Interviewer: The target is small ribosomal subunit protein bS20 from Myxococcia.

Target sequence: MANHKSALKRIRQSARRQKHNQHIRSGMRSDIKRFRQSLEAGDSSAASEHFATAERAIRRASSKGLIPKRRADRSVGRLAKSLNALGAAGS

Starting minibinder: DDKELSLFKTPEGRKLFLGIQKLMKAVVKLYAKADDADDDKLFDEAVKLYAEASRLAARLKKASPSGYAAIEKRLDRLLKEAEKAFDKFIKKH

The predicted pose of the binder on its target:
Amino acid sequence: MANHKSALKRIRQSARRQKHNQHIRSGMRSDIKRFRQSLEAGDSSAASEHFATAERAIRRASSKGLIPKRRADRSVGRLAKSLNALGAAGS
Amino acid sequence: DDKELSLFKTPEGRKLFLGIQKLMKAVVKLYAKADDADDDKLFDEAVKLYAEASRLAARLKKASPSGYAAIEKRLDRLLKEAEKAFDKFIKKH
């Protein structure tokens, strides 16, 4: 009985962390989607802008332990490859 | 709705531009699927097709109508390559 208050506090803290983490993941996926939509349109200016936002979101998720660093590096690398494919065609 | 479409005075130029845009949209869908499946080989293939489609669009914008036949042949080839890449994805995943 003596640990009930401490356990309830930990449960509440865990629930808040999980909700915050889901918000970060959802924002990251939305930013990646916007980047891909700019590629569908062939819009170099929008693609560069949305790449920067998507990279920041991926890096933030990684720094919080939501995705492994190696996975974050691969994801950013793939976004960069697709951005370069548009930019190379324009240059 | 597409401002670039108004650059083309003939139905032939407009049809080619719309075909290239359709190819670009399809290839973006392919590499998104390849990325989600963690398939580097198909992802890189899709990115290559995207680059070729984007270059073809730029070429079309600068071309005279006498160049449209060559652009159409290239577009047809890229569409077939994209179909093959989608078939690879479906078979593997």

Designer: All structures and effects on binding here are computed predictions, not measurements.

Interviewer: The binder's V47, in helix 3, rests against the target's S82. Should I expect V47I to leave binding intact, or change it?

Designer: Change it for the better, by prediction, so this variant becomes the template. I47 keeps the same contact. Isoleucine is also branched near the backbone but has one more carbon, which probably fills the space against the target's helix more snugly.

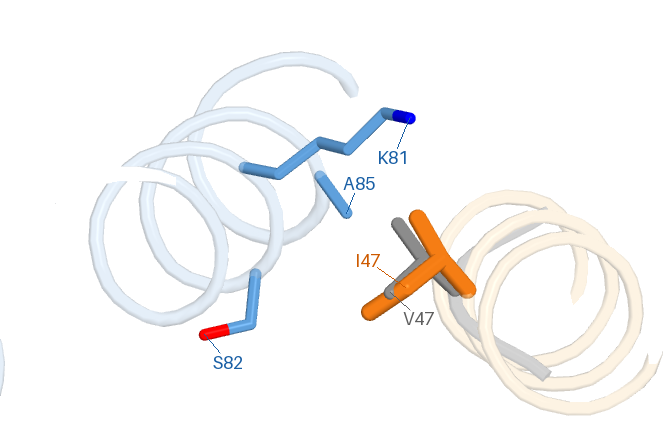
V47I beside the target's K81, S82 and A85, with the old side chain gray, the new one orange and target residues blue. Only one of the repeated predictions is pictured each time, with dashes for its possible hydrogen bonds; the text counts only contacts that most of the models share.

Interviewer: The binder's Y31, in helix 2, lies against the target's L39 and S82. Where does the Y31F variant stand relative to the template?

Designer: Far ahead in predicted binding, and it is the new template. F31 keeps both contacts. The binder's I47 now also reaches the target's K81 and A85, while its A51 leaves A85 and its D35 loses a backbone hydrogen bond to the target's R78. The edit removes only a hydroxyl, which was probably costly to bury without a good partner.

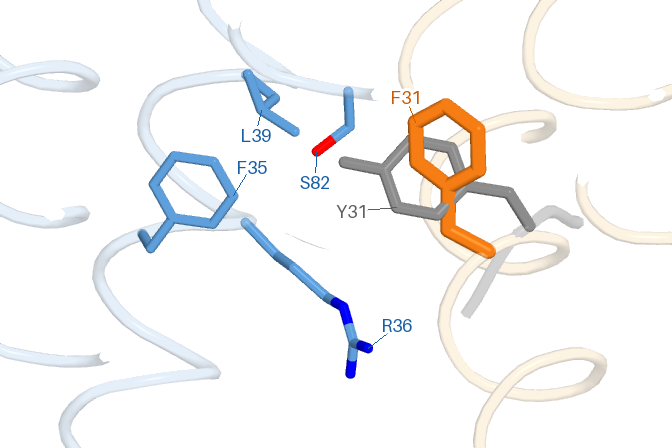
Y31F with the target's F35, R36, L39 and S82.

Interviewer: The binder's D38, in the loop between helices 2 and 3, forms salt bridges with the target's R71, R74 and R78. What happens to binding with D38A?

Designer: Predicted binding falls sharply, and no reliable bound arrangement emerges. Alanine cannot pair with arginine, so the loop probably loses an anchor that depends on aspartate's charge and shape.

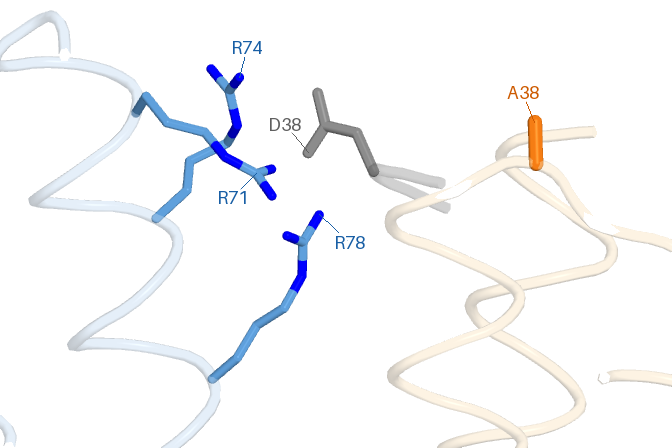
D38A overlaid on the template's pose, with the target's R71, R74 and R78.

Interviewer: Might D38L, at the same spot among those three arginines, be expected to bind more poorly?

Designer: Yes, much poorer binding is expected, again without a trustworthy pose. Leucine branches at the same carbon as aspartate but is nonpolar, so a similar outline seems insufficient among these charges.

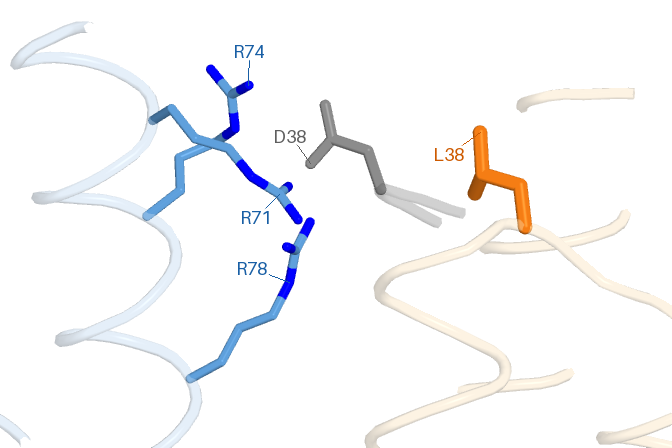
D38L placed on the template's pose, near the target's R71, R74 and R78.

Interviewer: The binder's D40, at the start of helix 3, makes a salt bridge with the target's R78. Would D40N strengthen the grip?

Designer: No, it greatly weakens the predicted grip, and the binder's placement becomes uncertain. Asparagine is nearly the same size and can still form hydrogen bonds, which points to the negative charge as what matters.

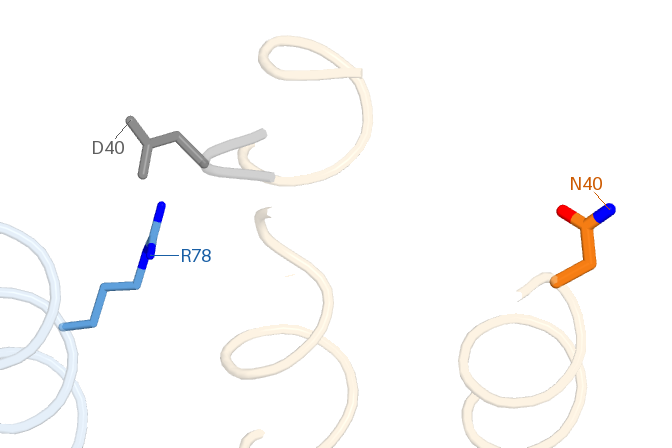
D40N superimposed on the template's pose, with the target's R78.

Interviewer: Back at the binder's D38 and its three arginine partners, should I expect D38Y to preserve binding or change it?

Designer: Change it, much for the worse, with no dependable complex predicted. Tyrosine can stack against arginine, but a large neutral ring apparently cannot replace a compact carboxylate here.

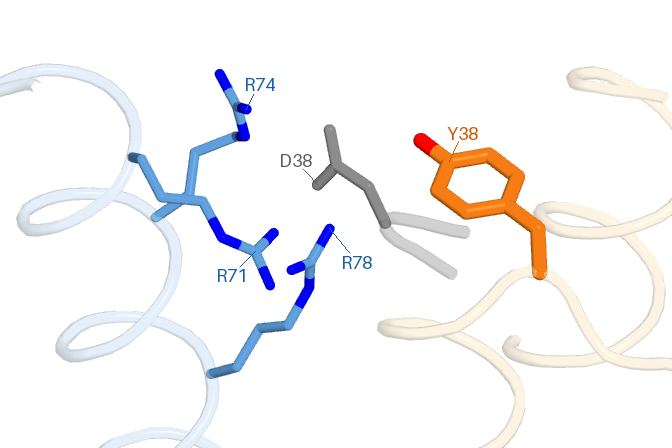
D38Y laid over the template's pose, with the target's R71, R74 and R78.

Interviewer: The binder's Y50, in helix 3, touches the target's L39, A85 and L86 and hydrogen-bonds to the backbone of L39. Where does Y50F stand?

Designer: About level with the template in predicted binding, so Y50 stays. F50 loses the hydrogen bond but keeps all three packing contacts, suggesting that the ring does most of the work. Unlike the hydroxyl at binder position 31, this one has a partner, which may just repay the cost of burying it.

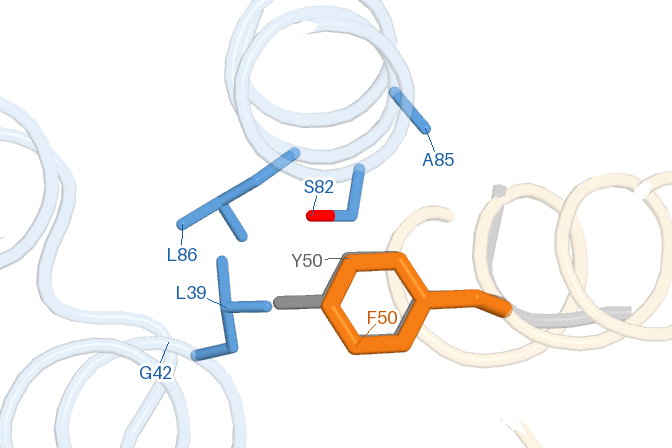
Y50F among the target's L39, G42, S82, A85 and L86.

Interviewer: The binder's D44, also in helix 3, pairs with the target's K81 in a salt bridge. Suppose it becomes D44W. What happens?

Designer: Predicted binding drops steeply, and the binder finds no convincing position. Tryptophan removes the charge and adds considerable bulk, and either could be responsible.

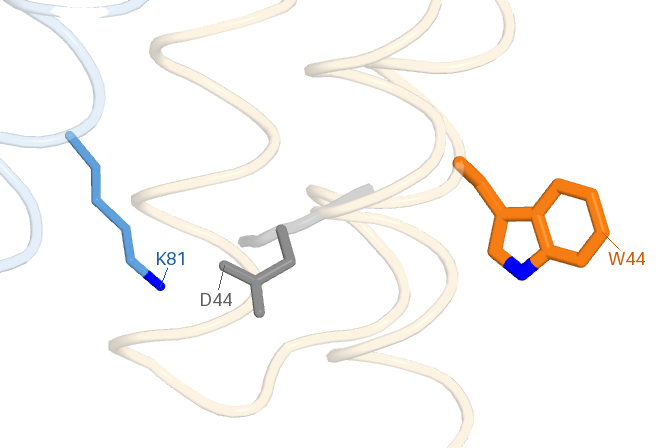
D44W overlaid on the template's pose, beside the target's K81.

Interviewer: The binder's I47 sits against the target's K81, S82 and A85. Might I47F be expected to bind more poorly?

Designer: Yes, poorer binding is expected, so I47 remains. F47 touches K81 and A85 but loses S82. The binder's D36 and D38 gain contacts with the target's R71, while its V28, D35 and R55 lose packing on the target's L39, R78 and A89, respectively. The ring probably overfills a space that suits isoleucine and shifts the binder.

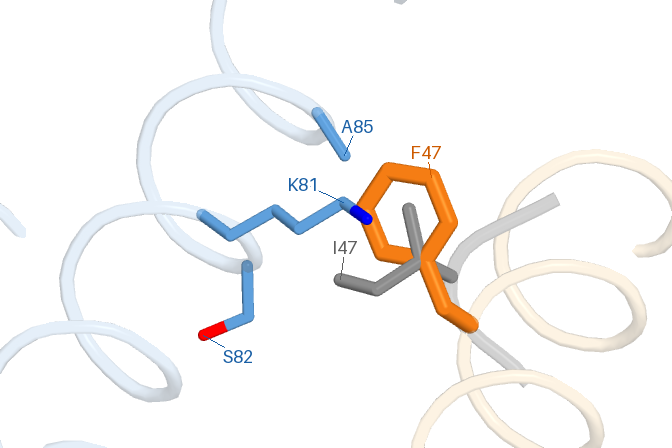
I47F against the target's K81, S82 and A85.

Interviewer: The binder's K62, farther along helix 3, only grazes the target's S91. Would K62W strengthen the grip?

Designer: No, the predicted grip is far weaker, with no well-defined pose. So faint a contact doesn't explain that. An effect on the binder's own structure is possible, but only a guess.

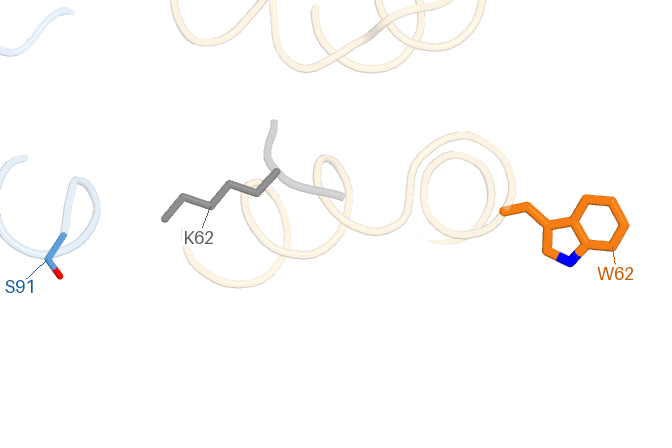
K62W placed on the template's pose, with the target's S91.

Interviewer: The binder's M24, in helix 2, just brushes the target's L39, E40 and G42. Should I expect M24R to leave binding intact, or change it?

Designer: The prediction is a change for the better, and this variant becomes the template. R24 settles against the target's E40 and G42, and the binder's Q21 gains hydrogen bonds to the backbone of the target's E40 and A41. A long, positive side chain plausibly suits this acidic end of the target's helix, although no salt bridge appears.

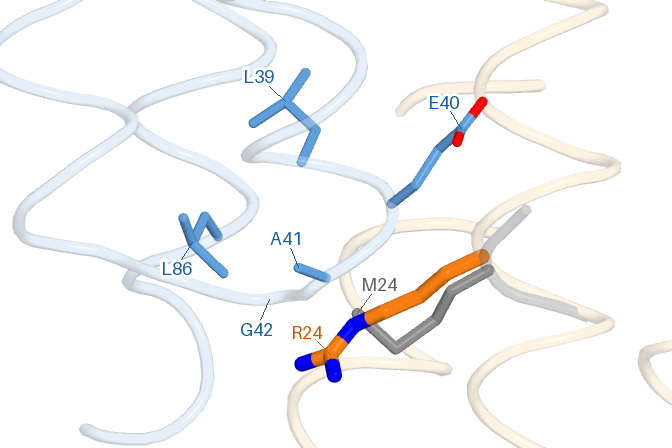
M24R with the target's L39, E40, A41, G42 and L86.

Interviewer: The binder's F43, in helix 3, lies against the target's R78 and K81. Where does F43I stand relative to the template?

Designer: Far behind in predicted binding. I43 keeps R78 but loses K81. The binder's F31 picks up the target's R78 and L79, but its R24 comes away from the target's E40 and G42, and its Q21 loses the bond to E40. A broad ring can cover the hydrocarbon stems of both arginine and lysine, which isoleucine is probably too small to do.

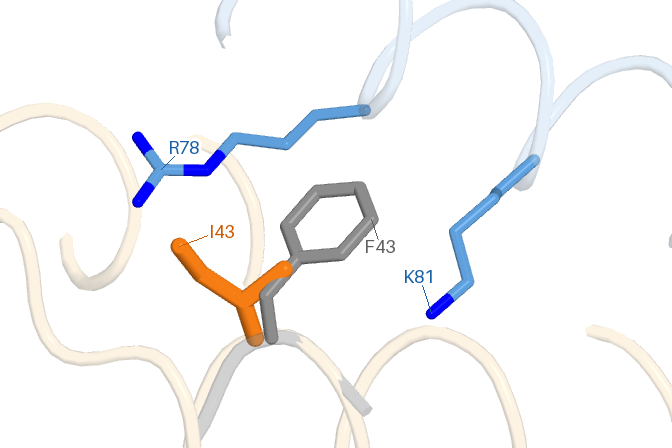
F43I next to the target's R78 and K81.

Interviewer: Returning to the binder's D44 and its salt bridge with the target's K81, what happens with D44E?

Designer: Predicted binding stays about where it is, and the template keeps D44. E44 holds the salt bridge. The binder's D35 gains packing on the target's S75, while its I47 loses the target's A85. A flexible lysine can probably meet an acid of either length.

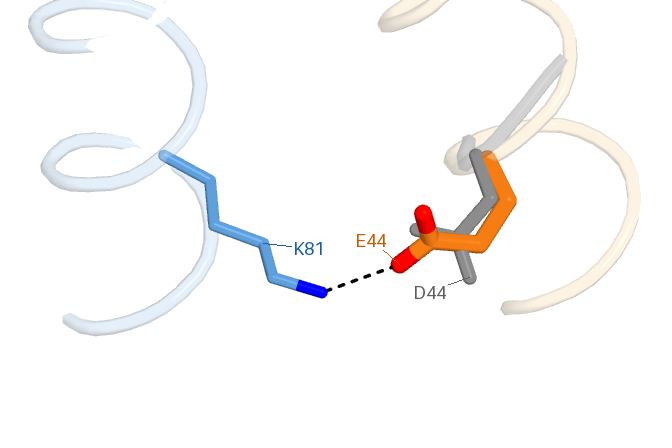
D44E with the target's K81.

Interviewer: The binder's E4, in helix 1, makes only glancing contact with the target's A41. Might E4Q bind more poorly?

Designer: No, predicted binding is similar, and the edit is not carried forward. Glutamine's amide donates a hydrogen bond to the backbone of A41, but at the edge of the interface, water may serve about as well.

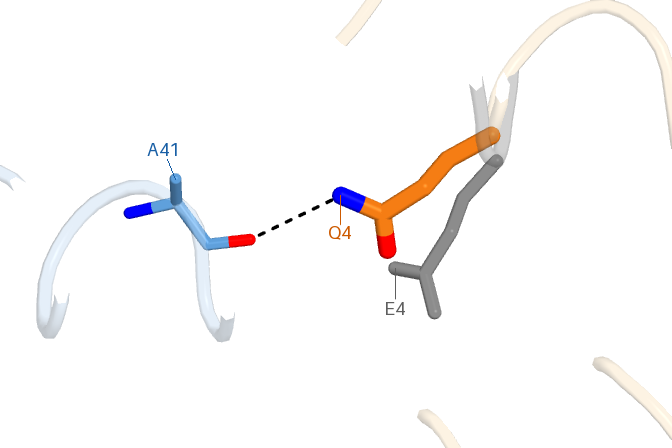
E4Q near the target's A41.

Interviewer: The binder's F31 contacts the target's L39 and S82. Would F31M strengthen the grip?

Designer: No, predicted binding is roughly unchanged, so F31 stays. M31 keeps S82 but loses L39. The binder's R24 also leaves the target's E40 and G42, and its D35 loses a hydrogen bond to the target's S75, so the contacts alone don't explain the tie. Since phenylalanine and methionine both do well, nonpolar character seems more important here than a ring.

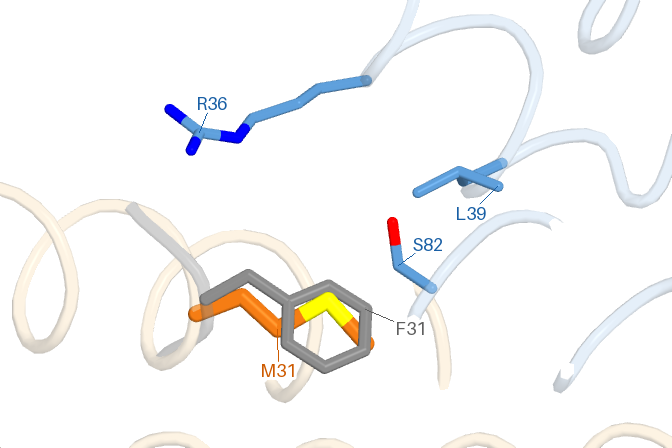
F31M with the target's R36, L39 and S82.

Interviewer: In the current template, the binder's D38 bridges to the target's R74 and R78. Should I expect D38E to leave binding intact, or change it?

Designer: Change it, and greatly for the worse: no credible complex is predicted. Glutamate keeps the charge, so charge alone is not enough. Its extra carbon may misplace the carboxylate, or the loop may need aspartate to hold its shape.

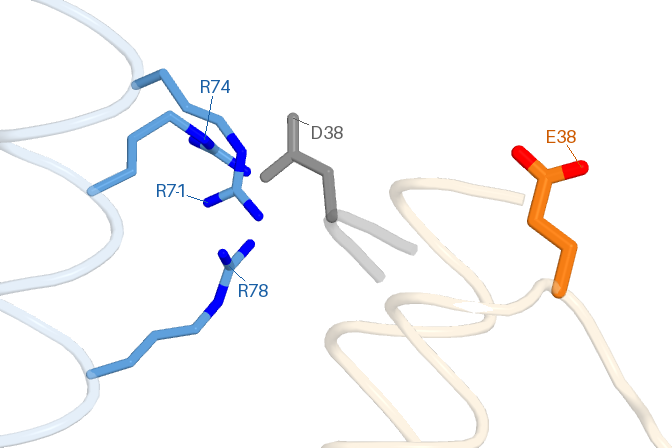
D38E superimposed on the template's pose, with the target's R71, R74 and R78.

Interviewer: The binder's R55, in helix 3, lightly touches the target's A88 and A89. Where does R55L stand?

Designer: Far behind the template in predicted binding, with its position on the target unresolved. Those slight contacts don't account for so large a loss.

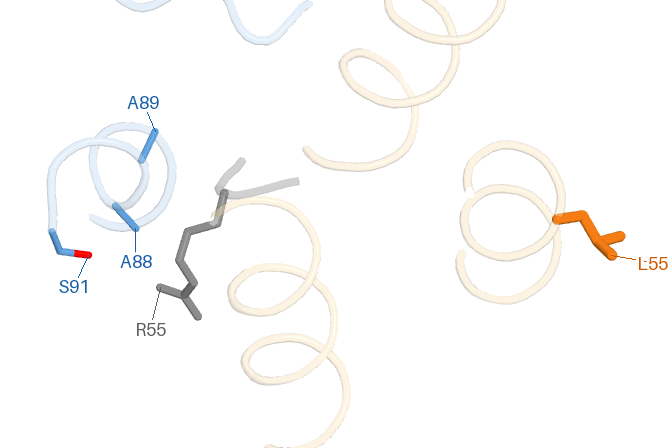
R55L overlaid on the template's pose, with the target's A88, A89 and S91.

Interviewer: Which design comes out best overall?

Designer: The one carrying V47I, Y31F and M24R. It is predicted to bind far better than the starting design, and its interface is modelled with confidence.

Final sequence: DDKELSLFKTPEGRKLFLGIQKLRKAVVKLFAKADDADDDKLFDEAIKLYAEASRLAARLKKASPSGYAAIEKRLDRLLKEAEKAFDKFIKKH

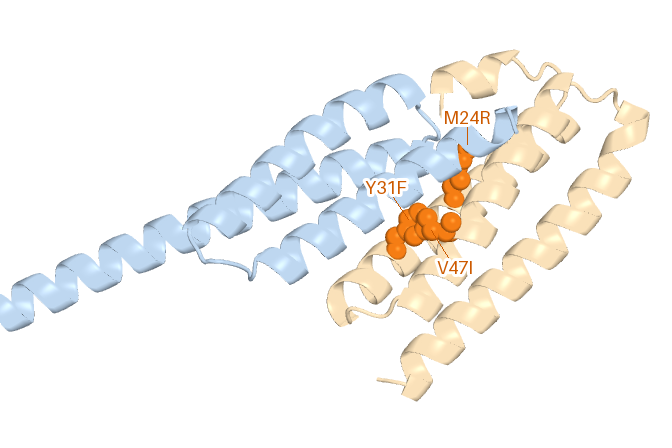
The final complex, with the target pale blue, the binder pale orange and the side chains that differ from the start as orange spheres.

Interviewer: So what does this target want from a binder?

Designer: The predictions favor acids facing its basic patch. Binder position 38 needs aspartate specifically, for the target's R74 and R78. Position 40 needs its negative charge for the same patch, and position 44 accepts either acid opposite the target's K81. The binder's D35 also bridges to the target's R36 and R78, though no variant tests it.

Beside those charges, they favor well-fitted nonpolar packing on the target's L39, S82, A85 and L86: phenylalanine or methionine at binder position 31, isoleucine at 47, and tyrosine or phenylalanine at 50. Phenylalanine at binder position 43 covers the target's R78 and K81, and arginine at 24 improves the fit at the target's E40 and G42.

They argue against neutralizing the binder's D38 or D40, lengthening D38, or placing tyrosine at 31, isoleucine at 43, tryptophan at 44 or phenylalanine at 47. They also favor keeping the binder's R55 and K62, where a large nonpolar replacement is costly despite how little either residue touches the target.